Mutations in a nanobody modelled against a LytTR family DNA-binding domain

The nanobody covered a target surface built from helices, strands and loops, where aromatic and aliphatic side chains lay among polar groups. The target was a LytTR family transcriptional regulator DNA-binding domain-containing protein from Prevotellaceae, possibly one domain of a longer chain. Every structure, and every gain, loss or tie described here, was computed rather than measured.

Target sequence: MYRTCQCTTDDIVFVQADGNYSDVYLFNGKPHKMTFKLKFFEDAFLQLQYNFFIRVGKSLIVNKKYIYVINISTQELLLSGSRLSVEFKLRASKDALKELKDQI

Starting nanobody sequence: QVQLVESGGGLVQAGGSLRLSCAASGYTSSINEMGWYRQAPGKERELVAGIIVVVNLPYYADSVKGRFTISRDNAKNTVYLQMNSLKPEDTAVYYCAAILRENLDTPYWGQGTQVTVSS

A model of the two together, with the target as the first chain:
């Protein structure tokens, strides 16, 4: 028998836009599709006591605790960490990654 | 097949408080979001507050932020809306809503509970 735990916003790795929906990706690699667009999540995260979430371009919000590599020349954003079951390789524009790098 | 039962509505003077409850039963394991909407006479139903269940993330309409607090009891599949500093403008029928992950476009609704805030 395994222990169950309740997830919190600290367990969110990133949120990705999907048309009128958003996919919330957790530390275990499992996405959860939500009925809100990305702007809604951006506003909700601003109300947290400690906001670790940064908008990256039009399609991503990323938890900065998991940023491992920002490669502007290849347009790659690698998210990783000891808590994650998988690494995430995301794509974003060079301008978006430059802005991200300036914010961390 | 989810049933939602609201309680806690009533009549209160401006500046007062009420606490609404919404208990979910049936196929509750698929509930993605739970929350509260309200509808005043002659107006469209509007979001008040909700919770994204998997990460316990609350969210609020601008008109109630700082005055209303939503919370959830996971063991009972129940959400609560603590309404403080009530204004006459908060007068409405308050509806509990749940969205299941299998059908994101079609919320389940409760029957509603009347909240009336007098001057």
């Amino acid at each position: 028998m395994y222990r169950t735990c309740q997830c919190t916003t600290d367990d969110i790795v990133f949120v990705q836009a999907d048309g009128n929906y958003s996919d919330v990706y957790l530390f275990n690699g499992k996405p959860h599709k939500m009925t809100f667009k990305l702007k809604f999540f951006e506003d909700a995260f601003l109300q947290l006591q400690y906001n670790f979430f940064i908008r990256v371009g039009k399609s991503l919000i990323v938890n900065k605790k998991y940023i491992y590599v920002i490669n502007i020349s290849t347009q790659e954003l690698l998210l990783s960490g000891s808590r994650l079951s998988v690494e995430f390789k995301l794509r974003a524009s060079k301008d978006a990654l430059k802005e991200l790098k300036d914010q961390i | 097949q989810v049933q939602l039962v609201e309680s806690g509505g009533g009549l209160v003077q401006a500046g007062g408080s009420l606490r609404l409850s919404c208990a979910a039963s049936g196929y509750t394991s698929s509930i993605n979001e739970m929350g509260w909407y309200r509808q005043a006479p002659g107006k469209e139903r509007e979001l008040v507050a909700g919770i994204i269940v998997v990460v316990n993330l609350p969210y609020y309409a601008d008109s109630v932020k700082g005055r209303f607090t939503i919370s959830r009891d996971n063991a009972k599949n129940t959400v609560y809306l603590q309404m403080n500093s009530l204004k006459p403008e908060d007068t409405a029928v308050y509806y509990c809503a749940a969205i299941l992950r299998e059908n994101l476009d079609t919320p389940y609704w409760g029957q509603g509970t009347q909240v009336t805030v007098s001057s």

Residues were numbered sequentially along each chain, without an antibody numbering scheme. Mutations were always in the binder, and each variant was compared with the parent sequence, meaning the best design up to that point.

The first variant, I99->F, changed a CDR3 residue that only grazed target T35. It was a poorer predicted binder and could not be placed reliably. So marginal a contact did not explain this, although the ring may have crowded the binder's own loops.

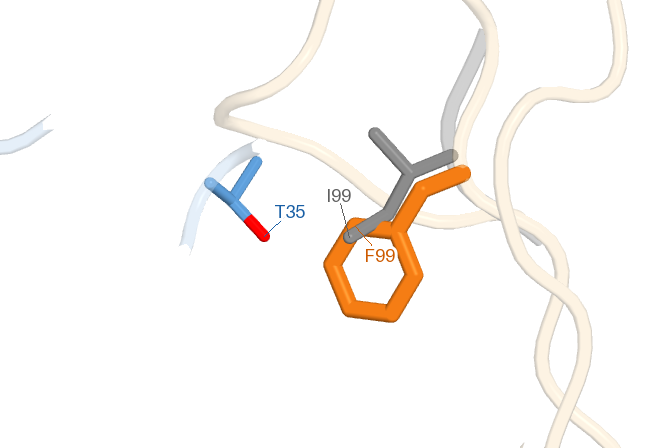
I99->F near target T35, with the old side chain gray, the new one orange and target residues blue. Each close-up shows one of several predicted models, with close polar atoms joined by dashes; the discussion ignores those that don't recur across predictions.

L57->P/Y59->P replaced CDR2 residues that lay against target T9 and F45, and F36 and F40, respectively. The pair was expected to reduce affinity greatly, and no dependable binding mode emerged. Proline lacks a backbone NH and restricts the chain, so it may have distorted CDR2 as well as removing hydrophobic surface.

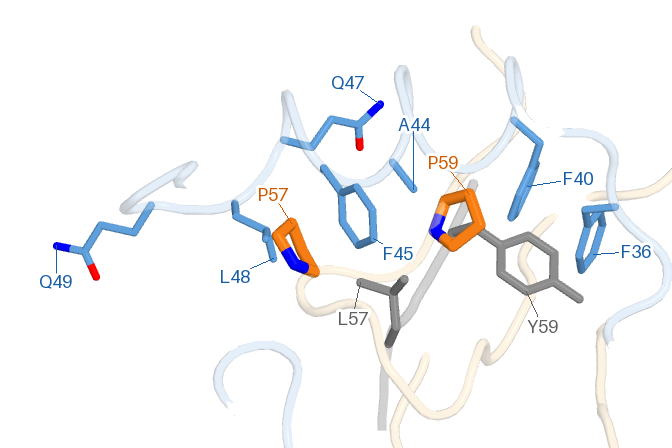
L57->P/Y59->P, overlaid on the parent pose, with target F36, F40, A44 and F45.

In N32->L/L104->I, the CDR1 asparagine had hydrogen-bonded to the backbone of target K33, and the CDR3 leucine had rested on target Y21, K33 and T35. This variant came out far behind in the prediction, its position uncertain. Leucine has no side-chain amide for hydrogen bonding, though the altered branching at 104 could also have mattered.

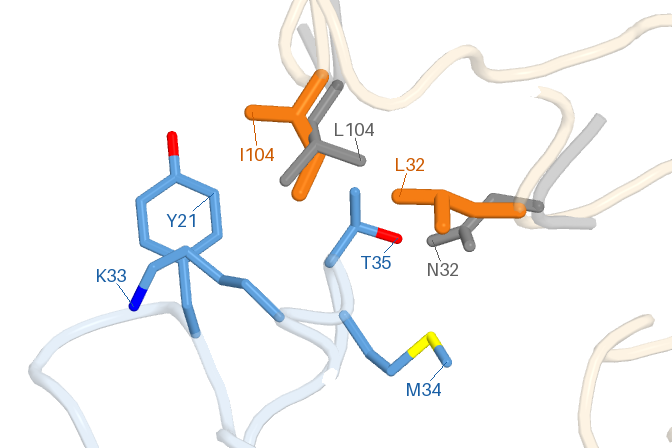
N32->L/L104->I with target Y21, K33, M34 and T35.

L57->I/L104->E changed the leucines touching target T9 and F45 and target Y21, K33 and T35. The modelled interface deteriorated sharply, leaving no trustworthy arrangement. Partly burying a charge at 104 may have been costly, or isoleucine may have fitted poorly at 57.

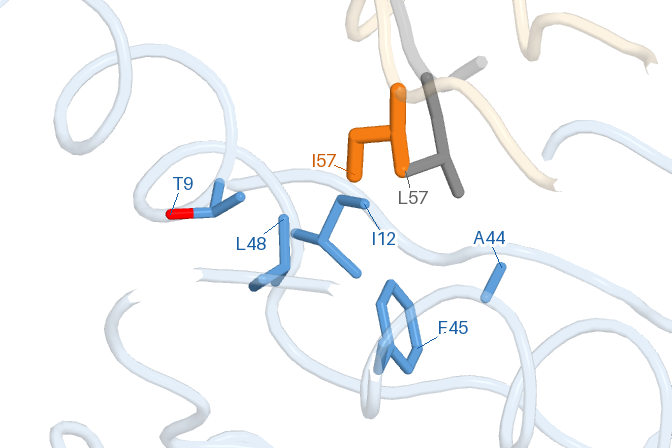
L57->I with target T9, A44, F45 and L48.

N32->Y/L104->Y put aromatic rings at the two binder positions that met target K33, through a backbone hydrogen bond and through packing. It was a much poorer predicted binder and lacked a well-defined placement. The rings may have been too bulky together, and the asparagine amide was again absent.

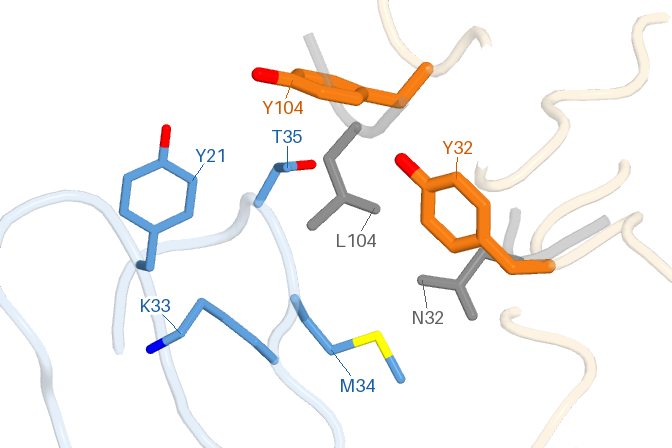
N32->Y/L104->Y with target Y21, K33, M34 and T35.

I52->L/V55->M altered CDR2, where I52 touched target M34, F36 and F41, and V55 touched target T8 and I12. A large drop in affinity was predicted, and the complex was poorly defined. Both replacements were hydrophobic but lacked beta-branching, suggesting that shape mattered here.

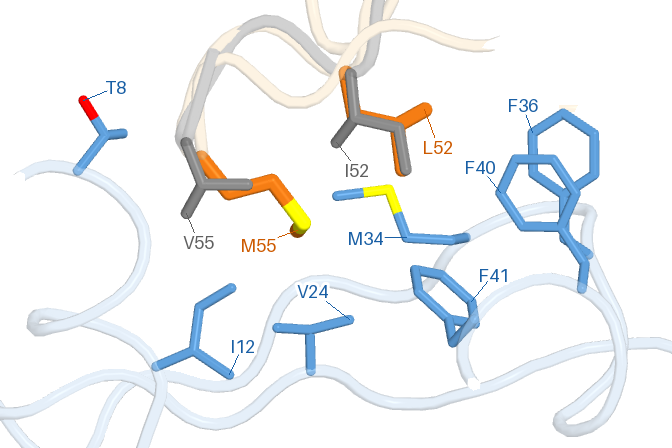
I52->L/V55->M with target T8, I12, M34, F36 and F41.

V55->L changed only the valine against target T8 and I12. It came out behind in the prediction, with no reliable docking geometry. As with methionine, a longer side chain may have overfilled a space suited to valine.

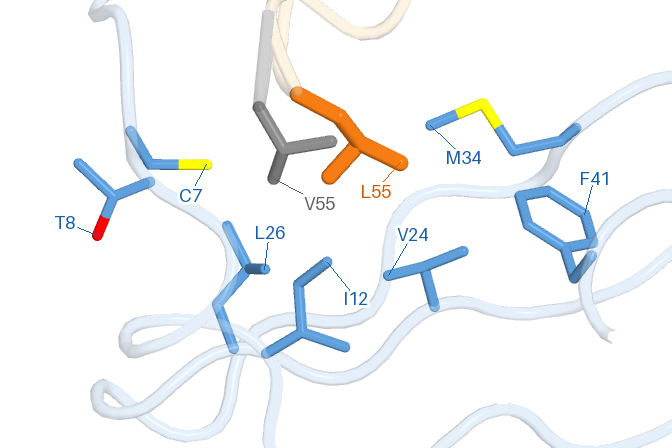
V55->L with target C7, T8 and I12.

V54->F enlarged a CDR2 residue resting on target H32. Predicted affinity was essentially unchanged, and the parent sequence was kept. The ring reached target V24 and M34 as well as H32, and binder V55 gained a backbone hydrogen bond with target T9. However, the hydrogen bonds from binder E33 to target T35 and binder D105 to target Y21 disappeared, perhaps cancelling the gains.

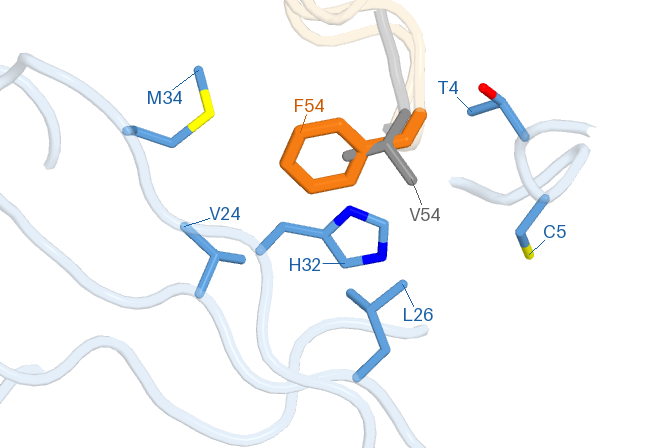
V54->F with target V24, H32 and M34.

M34->Y/I99->V combined a CDR1 residue that had no persistent target contact with the one skimming target T35. The modelled interface improved, and this became the parent sequence. Neither position gained contacts, but binder N32 and E33 now met target M34 and binder V55 reached target C7, while binder Y59 left target F36. The benefit was probably indirect, through loop positioning, and could not be assigned to either mutation.

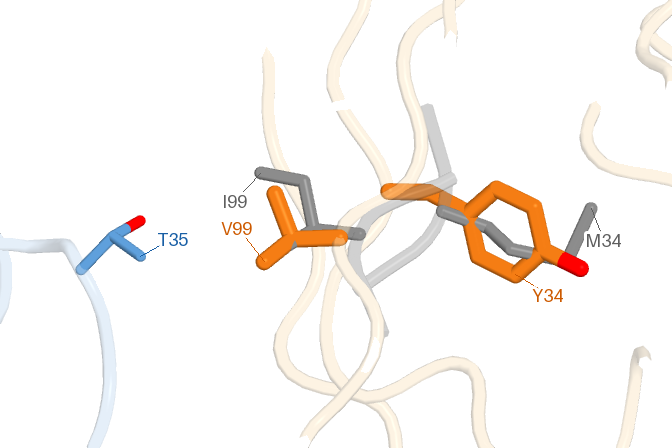
M34->Y/I99->V with target T35.

In V54->I/R101->K, the valine touched target H32 and by now made a backbone hydrogen bond to target Q6, while the CDR3 arginine had no lasting contact. The pair was expected to enhance affinity and was carried forward. I54 kept both interactions and K101 remained uninvolved. Binder Y60 gained a backbone hydrogen bond to target Q47, and binder V55 lost target C7. A small shift in seating may have helped, but the contacts did not show which mutation was responsible.

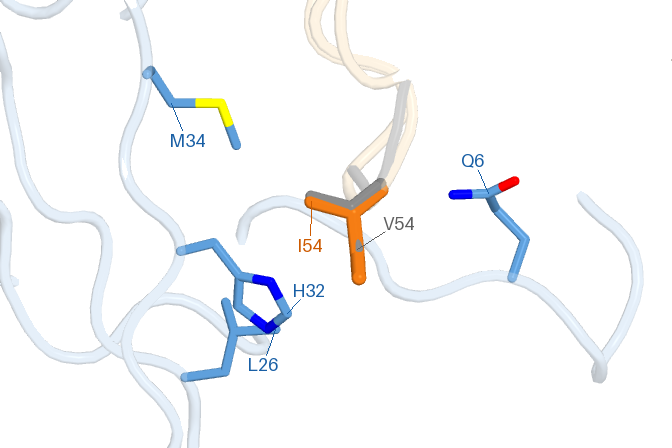
V54->I with target Q6, L26, H32 and M34.

I52->K/Y59->S replaced the isoleucine now lying against target M34, F36, F40 and F41 and the tyrosine covering target F40, D43 and A44. The variant fell far behind in the prediction and could not be positioned with confidence. A charge among phenylalanines and the loss of the tyrosine ring were both plausible causes.

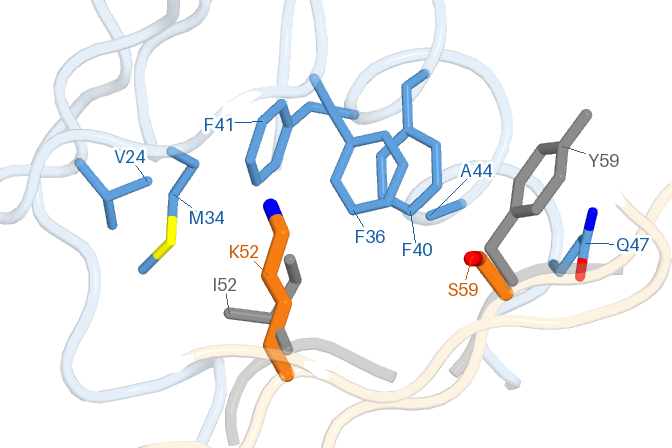
I52->K/Y59->S, overlaid on the parent pose, with target M34, F36, F40, F41 and A44.

N32->W/L57->M changed the asparagine that met target M34 and the K33 backbone, and the leucine now touching target T9, F41, A44 and F45. Predicted affinity dropped steeply, and the binding mode was unresolved. Tryptophan may have been too large, or flexible methionine a poor match for leucine's site.

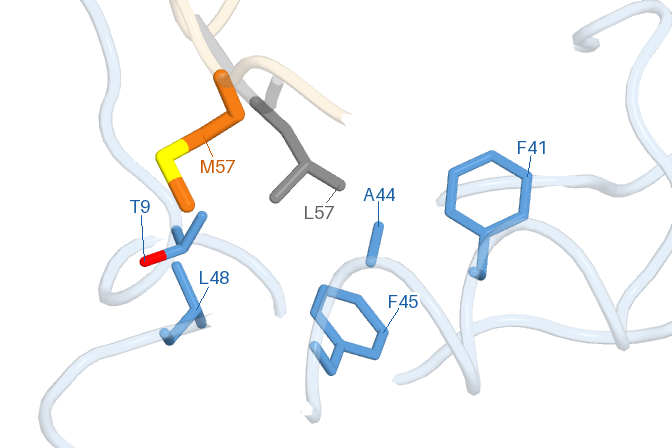
L57->M, overlaid on the parent pose, with target T9, F41, A44 and F45.

I52->Y/V53->A altered the residue against target M34, F36, F40 and F41 and its neighbor, whose backbone hydrogen-bonded to target Q6. The modelled interface deteriorated markedly. Y52 touched target V24, M34 and F41 and hydrogen-bonded to target H32, but gave up F36 and F40, and A53 made no stable contact. Binder I54 and V55 reached target C7, while binder I54 lost its bond to Q6 and binder L47 left F40. The larger ring may have displaced the binder from the phenylalanine cluster.

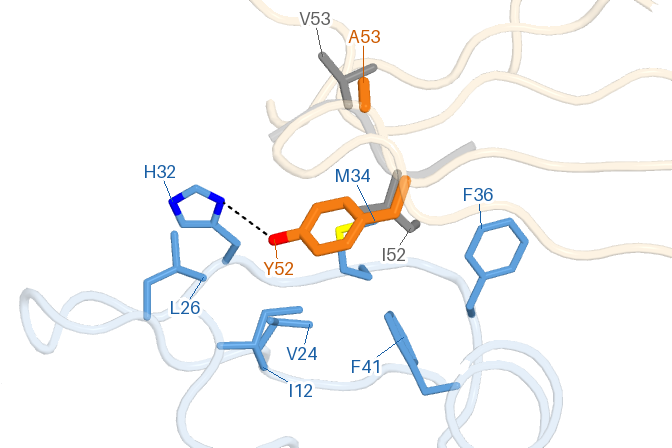
I52->Y/V53->A with target V24, H32, M34, F36 and F41.

D105->E lengthened the CDR3 acid that hydrogen-bonded to target Y21. It came out about level in the prediction and was not adopted. Glutamate only brushed Y21, suggesting that the hydrogen bond contributed little.

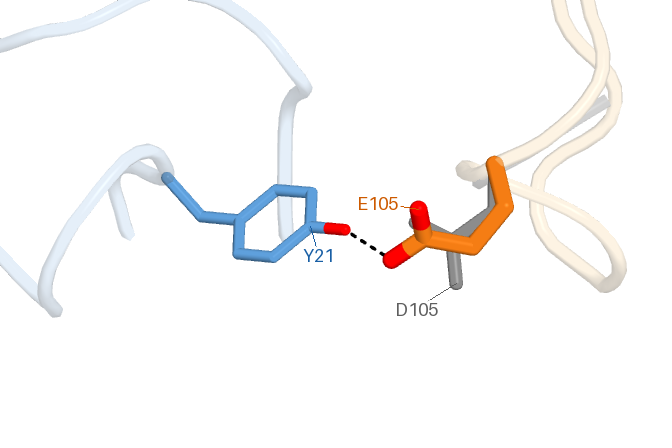
D105->E with target Y21.

I54->V/V99->I restored two starting residues, at positions contacting target Q6 and H32 and lightly touching target T35. The result was a far poorer predicted binder. V54 kept its contacts and added target M34, and I99 pressed more closely on T35, but binder L47 lost target F40 and binder Y59 lost target D43 and A44. Since V54 had been present in an earlier improved design, extra bulk at 99 may have tilted the binder away from the helix, although this was not isolated.

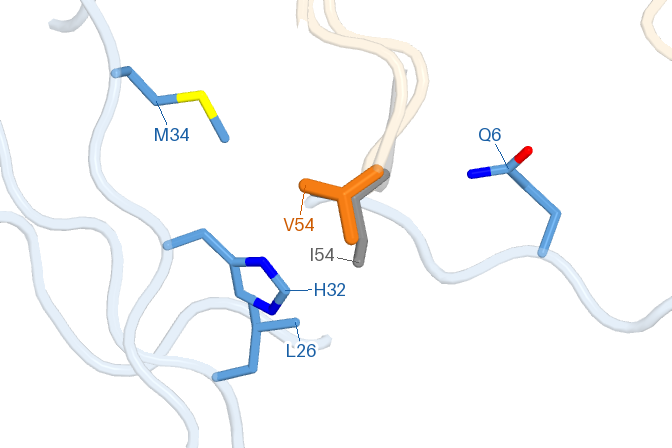
I54->V with target Q6, L26, H32 and M34.

I52->V removed one carbon from the side chain facing target M34, F36, F40 and F41. It came out ahead in the prediction and became the parent sequence. Valine kept the same partners and binder L57 reached target L48, although binder V53 and I54 lost their backbone hydrogen bonds to target Q6. The smaller branched residue probably let CDR2 settle more closely onto the hydrophobic patch.

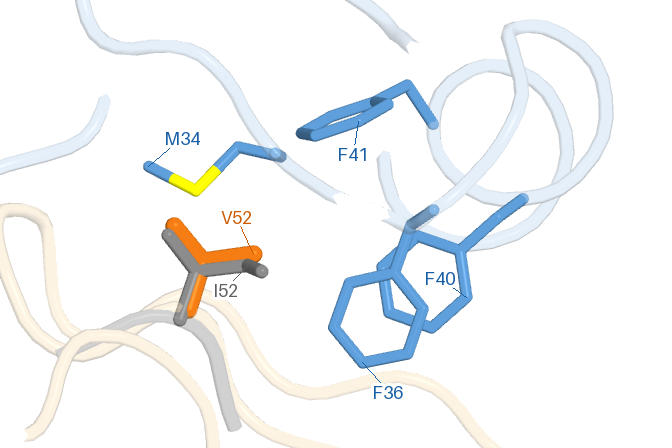
I52->V with target M34, F36, F40 and F41.

In E33->V/L104->Y, the CDR1 glutamate had touched target M34, T35 and F36 and hydrogen-bonded to both the side chain and backbone of T35, while the leucine lay on target Y21, K33 and T35. The pair was expected to reduce affinity substantially. V33 retained only F36, whereas Y104 kept the leucine's partners and binder D105 packed against Y21. Binder V52 lost target F36, F40 and F41. Removing the polar anchor probably loosened the hydrophobic center, though the tyrosine may have contributed.

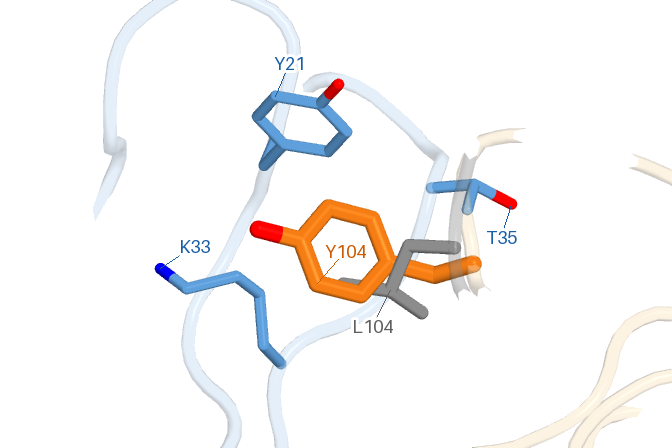
L104->Y with target Y21, K33 and T35.

L57->N/P58->F replaced the leucine against target T9, F41, A44, F45 and L48 and a proline just reaching A44. This was a much weaker predicted binder, with no credible placement. An amide was probably ill suited to this largely nonpolar site, and losing proline may have relaxed CDR2.

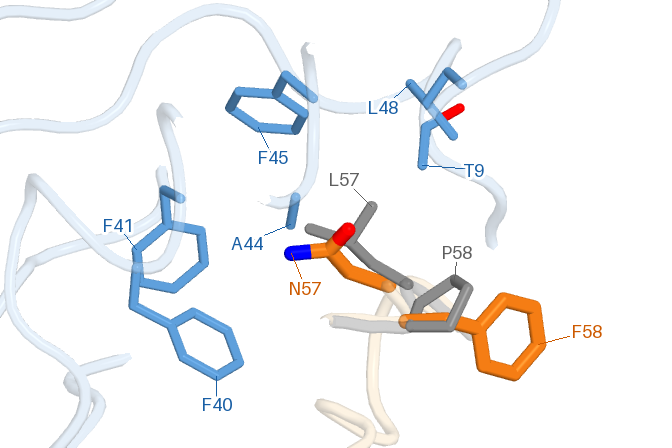
L57->N/P58->F, overlaid on the parent pose, with target T9, F41, A44, F45 and L48.

The best design carried M34->Y/I52->V/V54->I/I99->V/R101->K. It was a far better predicted binder than the starting nanobody, and its interface was modelled with confidence.

Final sequence: QVQLVESGGGLVQAGGSLRLSCAASGYTSSINEYGWYRQAPGKERELVAGIVVIVNLPYYADSVKGRFTISRDNAKNTVYLQMNSLKPEDTAVYYCAAVLKENLDTPYWGQGTQVTVSS

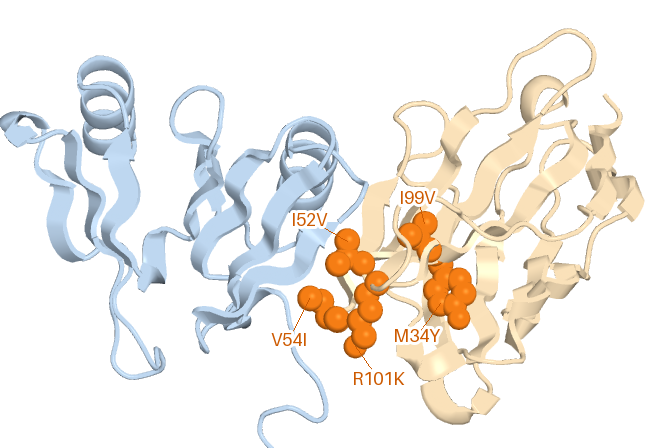
The final complex, with the target pale blue, the binder pale orange and the changed side chains as orange spheres.

Overall, the predictions favored compact hydrophobic CDR2 side chains: valine at 52 against target M34, F36, F40 and F41, valine at 55 against target C7, T8 and I12, and leucine at 57 against target T9, F41, A44, F45 and L48. Position 54, beside target H32, took isoleucine and tolerated a ring. Binder Y59, with framework L47, Y60 and K65, covered the helical face from target F40 to Q47. The predictions also favored keeping binder N32 and E33 as hydrogen-bonding partners for target K33 and T35, L104 against target Y21, and the combination of binder Y34 with V99, while either acid served at 105. They disfavored longer side chains at 55 and a ring at 99. On the weaker evidence of paired mutations, they also disfavored bulk or charge at 52, new prolines or polar replacements at 57 and 59, and hydrophobic replacements for binder N32 or E33.